Designing a minibinder for a streptococcal EIIB subunit

The target is the EIIB subunit of a Streptococcus PTS transporter, a system that couples sugar uptake to phosphorylation. The site is a stretch of beta strands with adjoining loops and the end of a helix, offering a mix of nonpolar, polar and charged groups.

Target sequence: MASNTEIAKQVINAIGGASNVRSVAHCATRLRVMVKDETVIDKNTVENIEKVQGAFFNSGQYQIIFGTGTVNKIYDEVVAQGLTTTSNSDQKAAAATQGTAYQRAIRTF

Starting binder, 85 residues: SLNLSPSEKRRAKAIIYRQLLTSFEQGDYESARRVLRAAGMSEHDVDNAMLAADQIMRRHGGRISPRRVLDLIWDYIVEVLFGDQ

Predicted complex (target, then binder):
């Protein structure tokens, strides 16, 4: 049985290492990660890490489902490893700016 | 959905949750997709919710209750439908 420290390290490694991480946030059940290069993410490895229930992309974020309580413990370990953290709302705003928000705003007039 | 009172949102959440739970208990995932679509989710967000449900069920080898599966994806569904999470 892996510690939460080990699980957090496995997640970081599977998403391309700390150098590939732009920011980390969380909600009630999910860790949310913005990465520099999405193609580096080893999705099959992430989905098989202990305590990971599933993962998917949404809103420009890679979202990893841990469930209530567990996600807080994993997030604390991610913070302890020195990754950049942000609020969920700020991360979503950053992801929207990076995505097609500008293109949509131009086209909706 | 944007103009719902807090009590109207709670009622809508309860109705949607119950409909989804019924669908999951019956193994009727096409019905679950229809519930989410009718509630206003885009096809992309419906696909994400159902992918997550499938991942959770596969991870547990089918030894997880439909209620537990739904509970693990529920805050995502609420976020998509009602925002501001």
């Amino acid at each position: 049985m892996a510690s939460n420290t080990e699980i957090a390290k496995q997640v970081i490694n599977a998403i391309g290492g700390a150098s590939n991480v732009r920011s980390v946030a969380h909600c009630a059940t999910r860790l949310r990660v913005m990465v520099k290069d999405e193609t580096v993410i080893d999705k099959n490895t992430v989905e098989n890490i202990e305590k990971v229930q599933g993962a998917f992309f949404n809103s420009g974020q890679y979202q990893i489902i841990f469930g209530t309580g567990t996600v807080n413990k994993i997030y604390d370990e991610v913070v302890a490893q020195g990754l950049t953290t942000t609020s969920n709302s700020d991360q979503k705003a950053a992801a929207a700016t990076q995505g097609t928000a500008y293109q949509r705003a131009i086209r909706t007039f | 959905s944007l103009n719902l009172s807090p009590s109207e949102k709670r009622r809508a959440k309860a109705i949607i949750y119950r409909q989804l739970l019924t669908s999951f208990e019956q193994g009727d995932y096409e019905s679950a997709r229809r519930v989410l679509r009718a509630a206003g989710m885009s096809e992309h967000d419906v696909d994400n919710a159902m992918l997550a449900a499938d991942q959770i069920m596969r991870r547990h080898g089918g030894r997880i209750s439909p209620r537990r599966v739904l509970d693990l994806i529920w805050d995502y569904i609420v976020e998509v439908l009602f925002g501001d999470q």

Every structure and outcome here is predicted by computation, and none has been checked in the laboratory.

The starting binder meets the site with two helices. Helix 3 runs past target residues E47 to N58, while helix 4 reaches target T29, R30 and R32. Each step alters the best design so far and is compared with it, and only changes that rank better are carried forward.

Step 1. What happens with N48→F, in helix 3 of the binder?

Prediction: The design ranks worse. Binder N48 rests against target F56 and hydrogen-bonds to the backbone of target F57. Phenylalanine lies against target F56 and N58 but cannot make that bond, and binder Y76 loses touch with N58. Binder D75 gains backbone bonds to target A28 and T29, apparently too little to compensate.

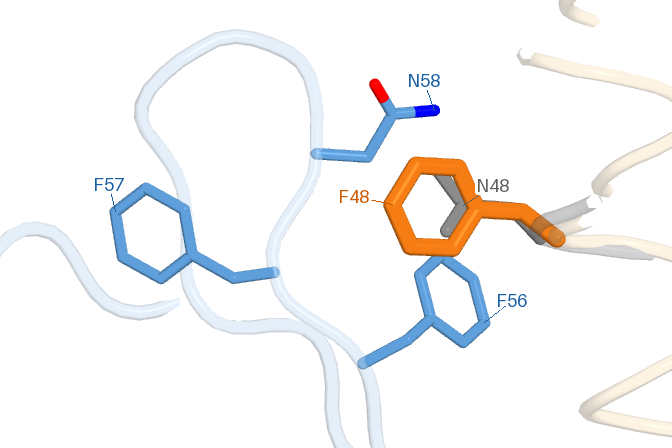
N48→F beside target F56, F57 and N58, with the old side chain gray, the new one orange and the target's residues blue. Throughout, dashed lines are the polar contacts of just the one model drawn; the text goes by what most predictions agree on, which may be fewer bonds.

Step 2. How does Q85→N, in the binder's terminal loop, fare?

Prediction: It ranks about the same, so Q85 stays. The glutamine has no lasting contact with the target, and the shorter asparagine only grazes target R32, N88 and K92. Neither amide seems to contribute much.

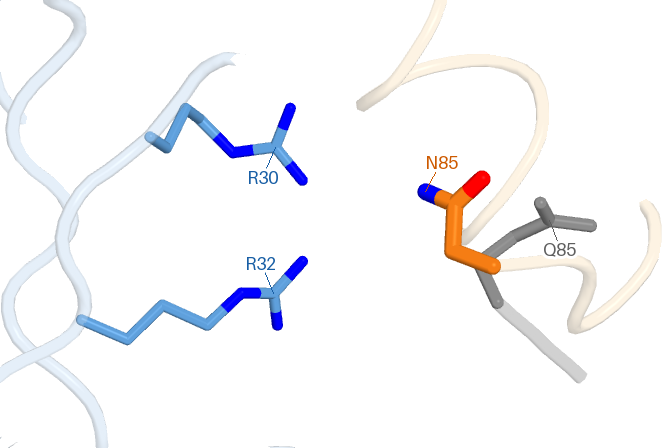
Q85→N, shown with target R30 and R32.

Step 3. What comes of pairing N48→W in helix 3 with L72→N in helix 4?

Prediction: The pair ranks far worse. The binder can no longer be placed reliably, so its new contacts are unknown. The changes remove the asparagine that bonds to the backbone of target F57 and the leucine that leans on target Q53. Added bulk, lost nonpolar surface or both could be responsible.

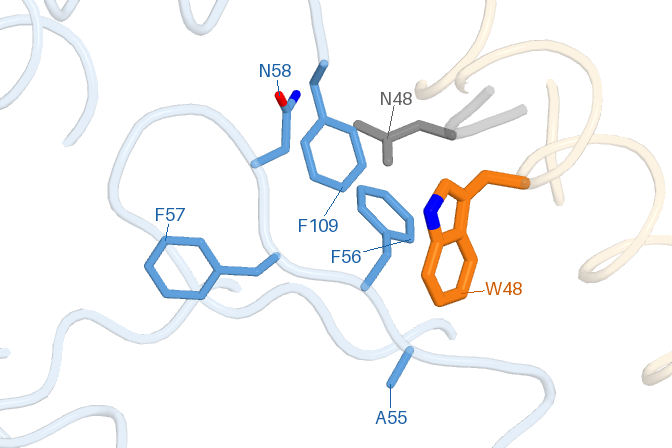
N48→W with target A55, F56, F57 and N58.

Step 4. What does R59→F do in helix 3?

Prediction: This variant ranks worse. Binder R59 hydrogen-bonds to the backbone of target N48, I49 and V52. Phenylalanine instead settles against target K51, V52 and Q53, while binder I56 trades target Q53 for I65 and binder D75 gains backbone bonds. The likely cost is that the ring has no donor to offer the target's backbone oxygens.

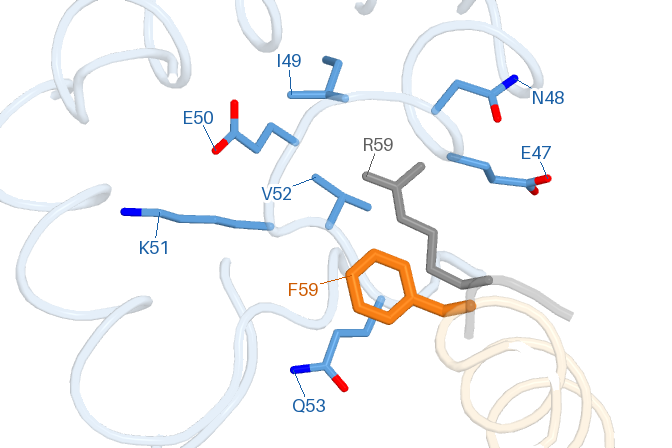
R59→F alongside target residues E47 through Q53.

Step 5. How does the design respond to D75→F in helix 4?

Prediction: It ranks worse. Binder D75 hydrogen-bonds to target T29 and forms a salt bridge with target R30. The variant has no dependable placement to inspect, but a neutral ring can supply neither interaction, which plausibly accounts for the drop.

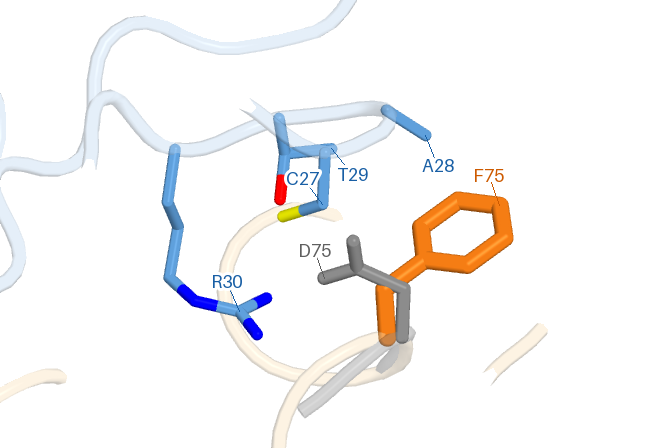
D75→F near target C27, A28, T29 and R30.

Step 6. What if A52→R in helix 3 is combined with D75→E in helix 4?

Prediction: Together they rank far worse, and where the binder sits becomes uncertain. The small binder A52 lies against target F56, where arginine may not fit. Glutamate keeps the charge of binder D75 but could carry it beyond a good position for target T29 and R30. The two effects cannot be separated.

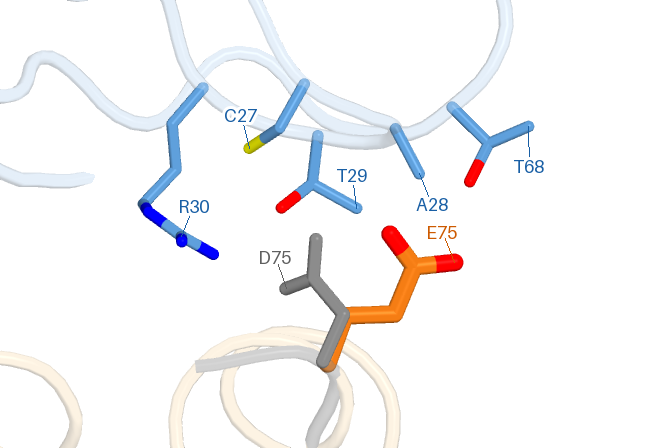
D75→E, with the variant laid onto the earlier design's pose, near target A28, T29 and R30.

Step 7. What is the effect of R59→K in helix 3?

Prediction: The design ranks better and becomes the best design so far. Arginine bonds to the backbone of target N48, I49 and V52, whereas lysine bonds to that of E47, I49 and V52. The positive charge and the ability to donate hydrogen bonds both survive, and lysine's compact tip may fit this cluster of backbone oxygens more neatly than arginine's broad, flat one.

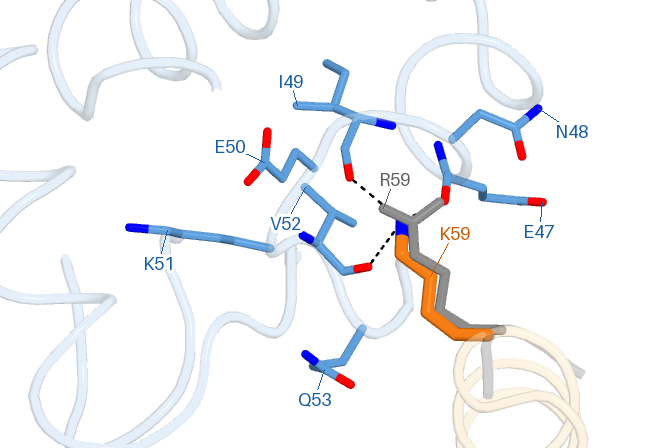
R59→K alongside target residues E47 through Q53.

Step 8. How do Y76→F and E79→D, both in helix 4, fare together?

Prediction: They rank better, and both are carried forward with K59. Binder F76 keeps the tyrosine's contacts with target R30, F56 and N58, suggesting that the hydroxyl is dispensable. Binder E79 forms salt bridges with target R30, R32 and K92, while the shorter D79 pairs only with R32. The binder shifts, and its D84 loses a salt bridge to target K92. These contacts do not explain the gain, and neither change can be credited alone.

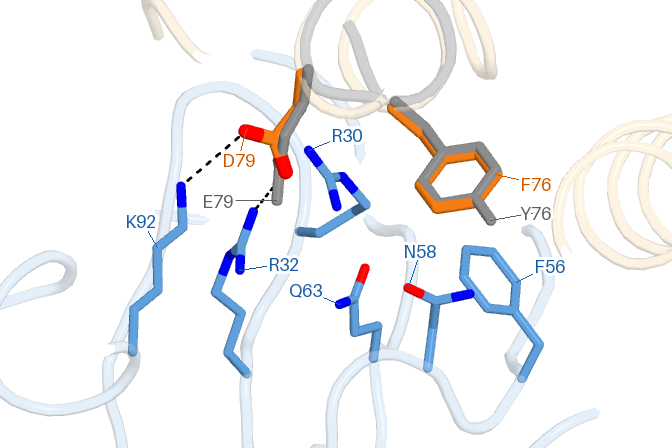
Y76→F and E79→D with target R30, R32, F56, N58 and K92.

Step 9. What does Q85→N do in the terminal loop of this updated binder?

Prediction: The ranking is essentially unchanged, and Q85 is retained. Glutamine now brushes target R30, whereas asparagine hydrogen-bonds to target N58 as the binder repositions. A new hydrogen bond need not improve a design, perhaps especially at a mobile chain end.

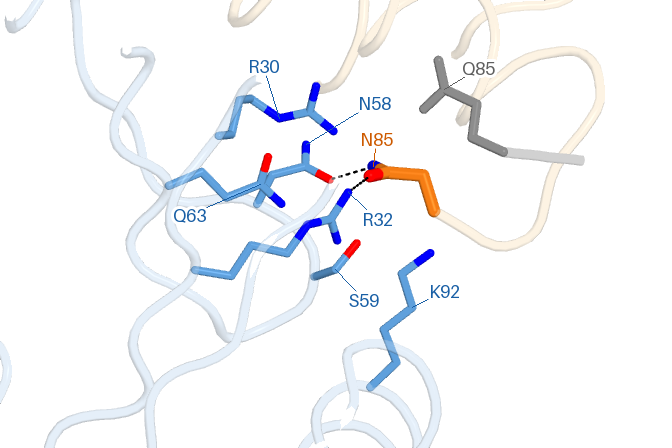
Q85→N, with the old binder laid onto the new pose, near target R30, R32 and N58.

Step 10. What follows from E30→A in the binder's helix 2?

Prediction: The variant ranks level with the best design so far and is not kept. Neither side chain makes a sustained contact with the target, which probably explains why removing this charge matters so little.

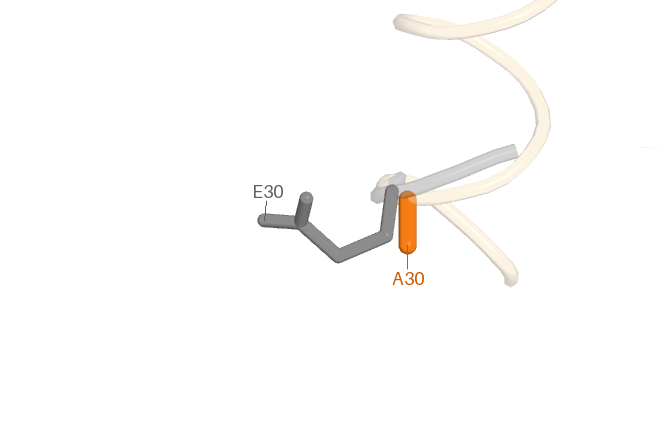
E30→A, with no target residue close enough to be drawn.

Step 11. How does I56→T in helix 3 turn out?

Prediction: It ranks far worse. Binder I56 presses against target Q53. Threonine replaces that packing with hydrogen bonds to the Q53 backbone, made through both its side chain and its own backbone. Polar groups must shed water to form such bonds, so they may be a poor exchange for isoleucine's larger nonpolar surface.

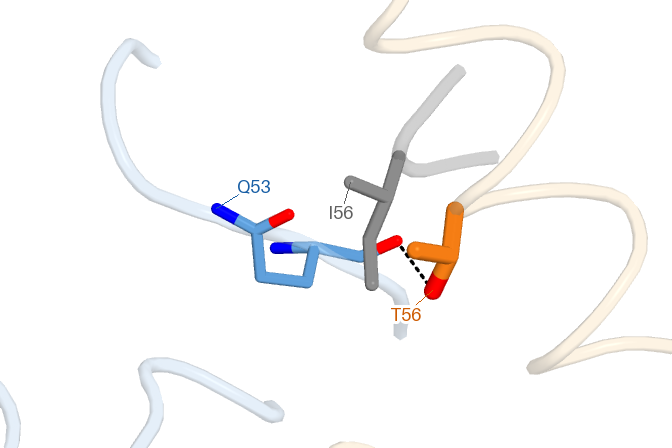
I56→T beside target Q53.

Step 12. What happens when helix 3 takes both H44→Q and A52→G?

Prediction: The ranking holds roughly steady, and neither change is adopted. Binder H44 by now only skims target F57 and N58, and glutamine finds no stable partner. Glycine turns alanine's packing against target F56 into a light touch on F56 and I65, and the binder moves. Both losses appear tolerable, though opposing effects could be cancelling.

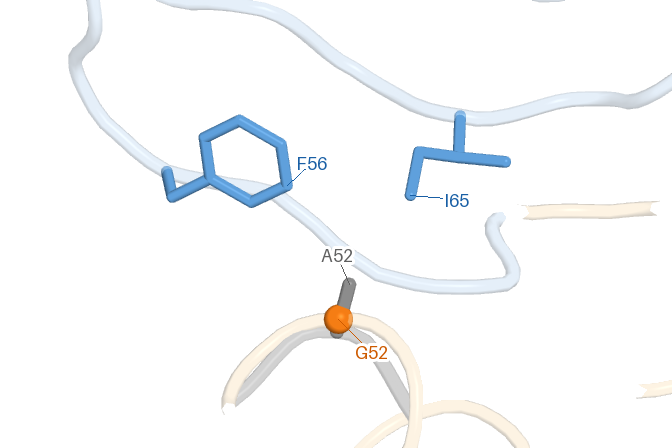
A52→G with target F56 and I65.

Step 13. What about H60→Y in helix 3 together with D79→Q in helix 4?

Prediction: This combination ranks far worse. Tyrosine keeps a hydrogen bond to target Q53 and adds packing there. Glutamine exchanges the salt bridge with target R32 for a hydrogen bond to target R30. The binder shifts, and its K59, L72 and D75 gain contact with target V52, I65 and A28, respectively. Losing the charge may outweigh those additions, but the larger ring could also be at fault.

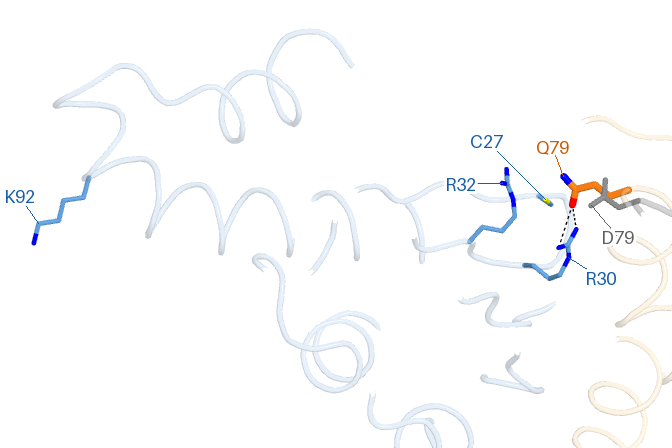
D79→Q near target C27, R30, R32 and K92.

Step 14. Where do Q55→N and K59→N, both in helix 3, leave the design?

Prediction: It ranks far worse, with no trustworthy arrangement of the complex. Binder Q55 lies against target G54 and hydrogen-bonds to target E47 and the backbone of target A55, while binder K59 reaches the nearby backbone oxygens. Asparagine is shorter than either and lacks lysine's charge, so it may fall short at one or both positions.

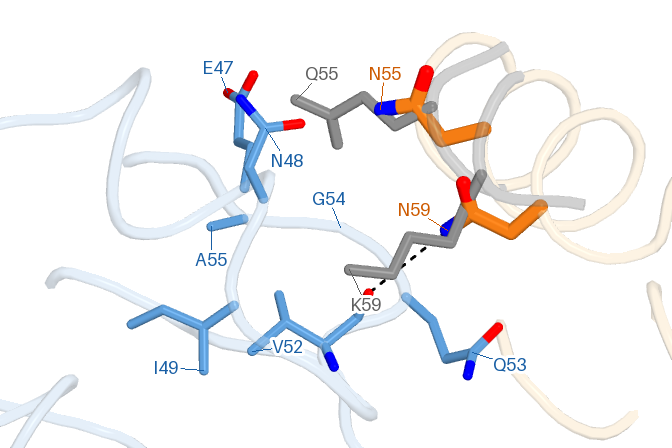
K59→N and Q55→N with target E47, I49, V52, G54 and A55.

Step 15. What is the result of A52→L in helix 3?

Prediction: Leucine ranks far worse. Where alanine touches target F56, it contacts target G54, F56 and I65. The binder shifts, its K59 gains packing against target V52, and its D45 loses a hydrogen bond to target N58. The extra bulk probably pushes the helix out of place, a reading consistent with the earlier arginine and glycine variants.

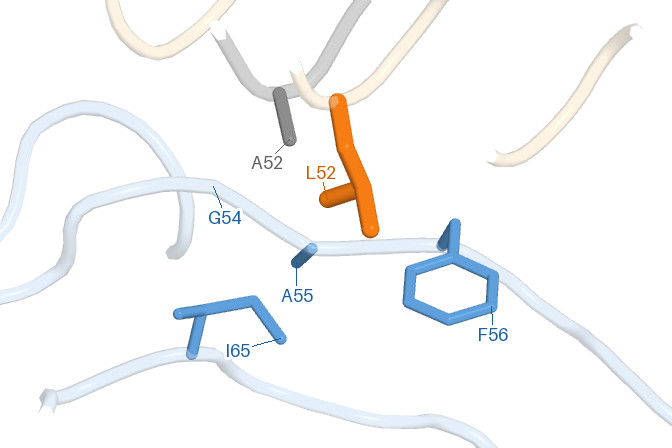
A52→L among target G54, A55, F56 and I65.

Step 16. How does Q55→N in helix 3 fare alongside L72→I in helix 4?

Prediction: The two rank far worse, and the binder's position is unresolved. Asparagine may not reach target E47 and A55 as glutamine does, while isoleucine branches closer to the backbone than leucine and may sit differently against target Q53. Both variants containing Q55→N fall sharply, which casts suspicion on it, but neither isolates it.

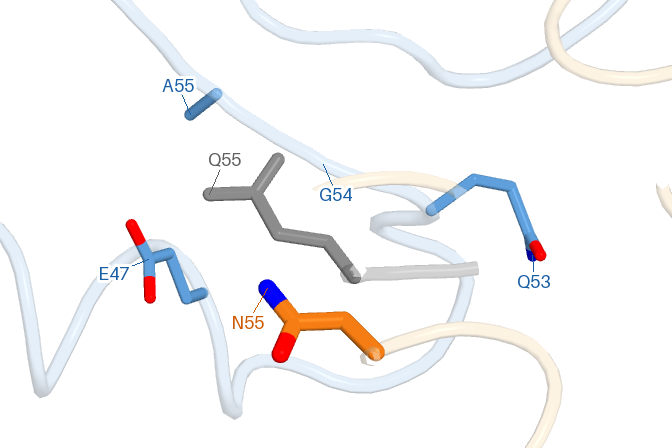
Q55→N with target E47, Q53, G54 and A55.

The best design overall comes from step 8. It carries R59→K, Y76→F and E79→D, ranks far better than the start, and has a confidently predicted interface.

Final binder: SLNLSPSEKRRAKAIIYRQLLTSFEQGDYESARRVLRAAGMSEHDVDNAMLAADQIMRKHGGRISPRRVLDLIWDFIVDVLFGDQ

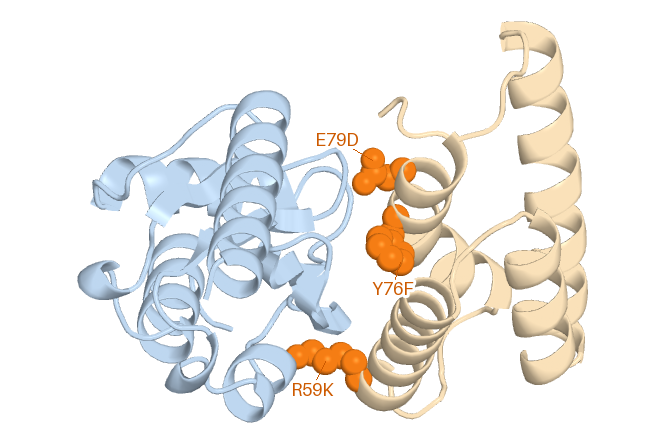
The whole final complex, with the target pale blue, the binder pale orange and the side chains changed by R59→K, Y76→F and E79→D as orange spheres.

Along binder helix 3, the predictions favor polar side chains that reach the target's backbone: N48 for target F57, Q55 for target A55 and the E47 side chain, and lysine at 59 for target E47, I49 and V52. Between them, they favor a small residue at binder position 52, facing target F56, and nonpolar I56 against target Q53. Binder H60 and L72 also meet Q53, and binder D45 bonds to target N58, though their separate importance is untested.

On binder helix 4, the favored arrangement is an aromatic ring at 76 against target R30, F56 and N58, flanked by aspartates at 75 and 79 that pair with target R30 and R32. The changes tried at binder positions 30 and 85 make little difference. The predictions argue against bulk at binder position 52, threonine at 56, and aromatic replacements for the polar residues at 48, 59 and 75. Less certainly, since the evidence comes from paired changes, they also discourage shortening 55 or removing the charge at 59 or 79.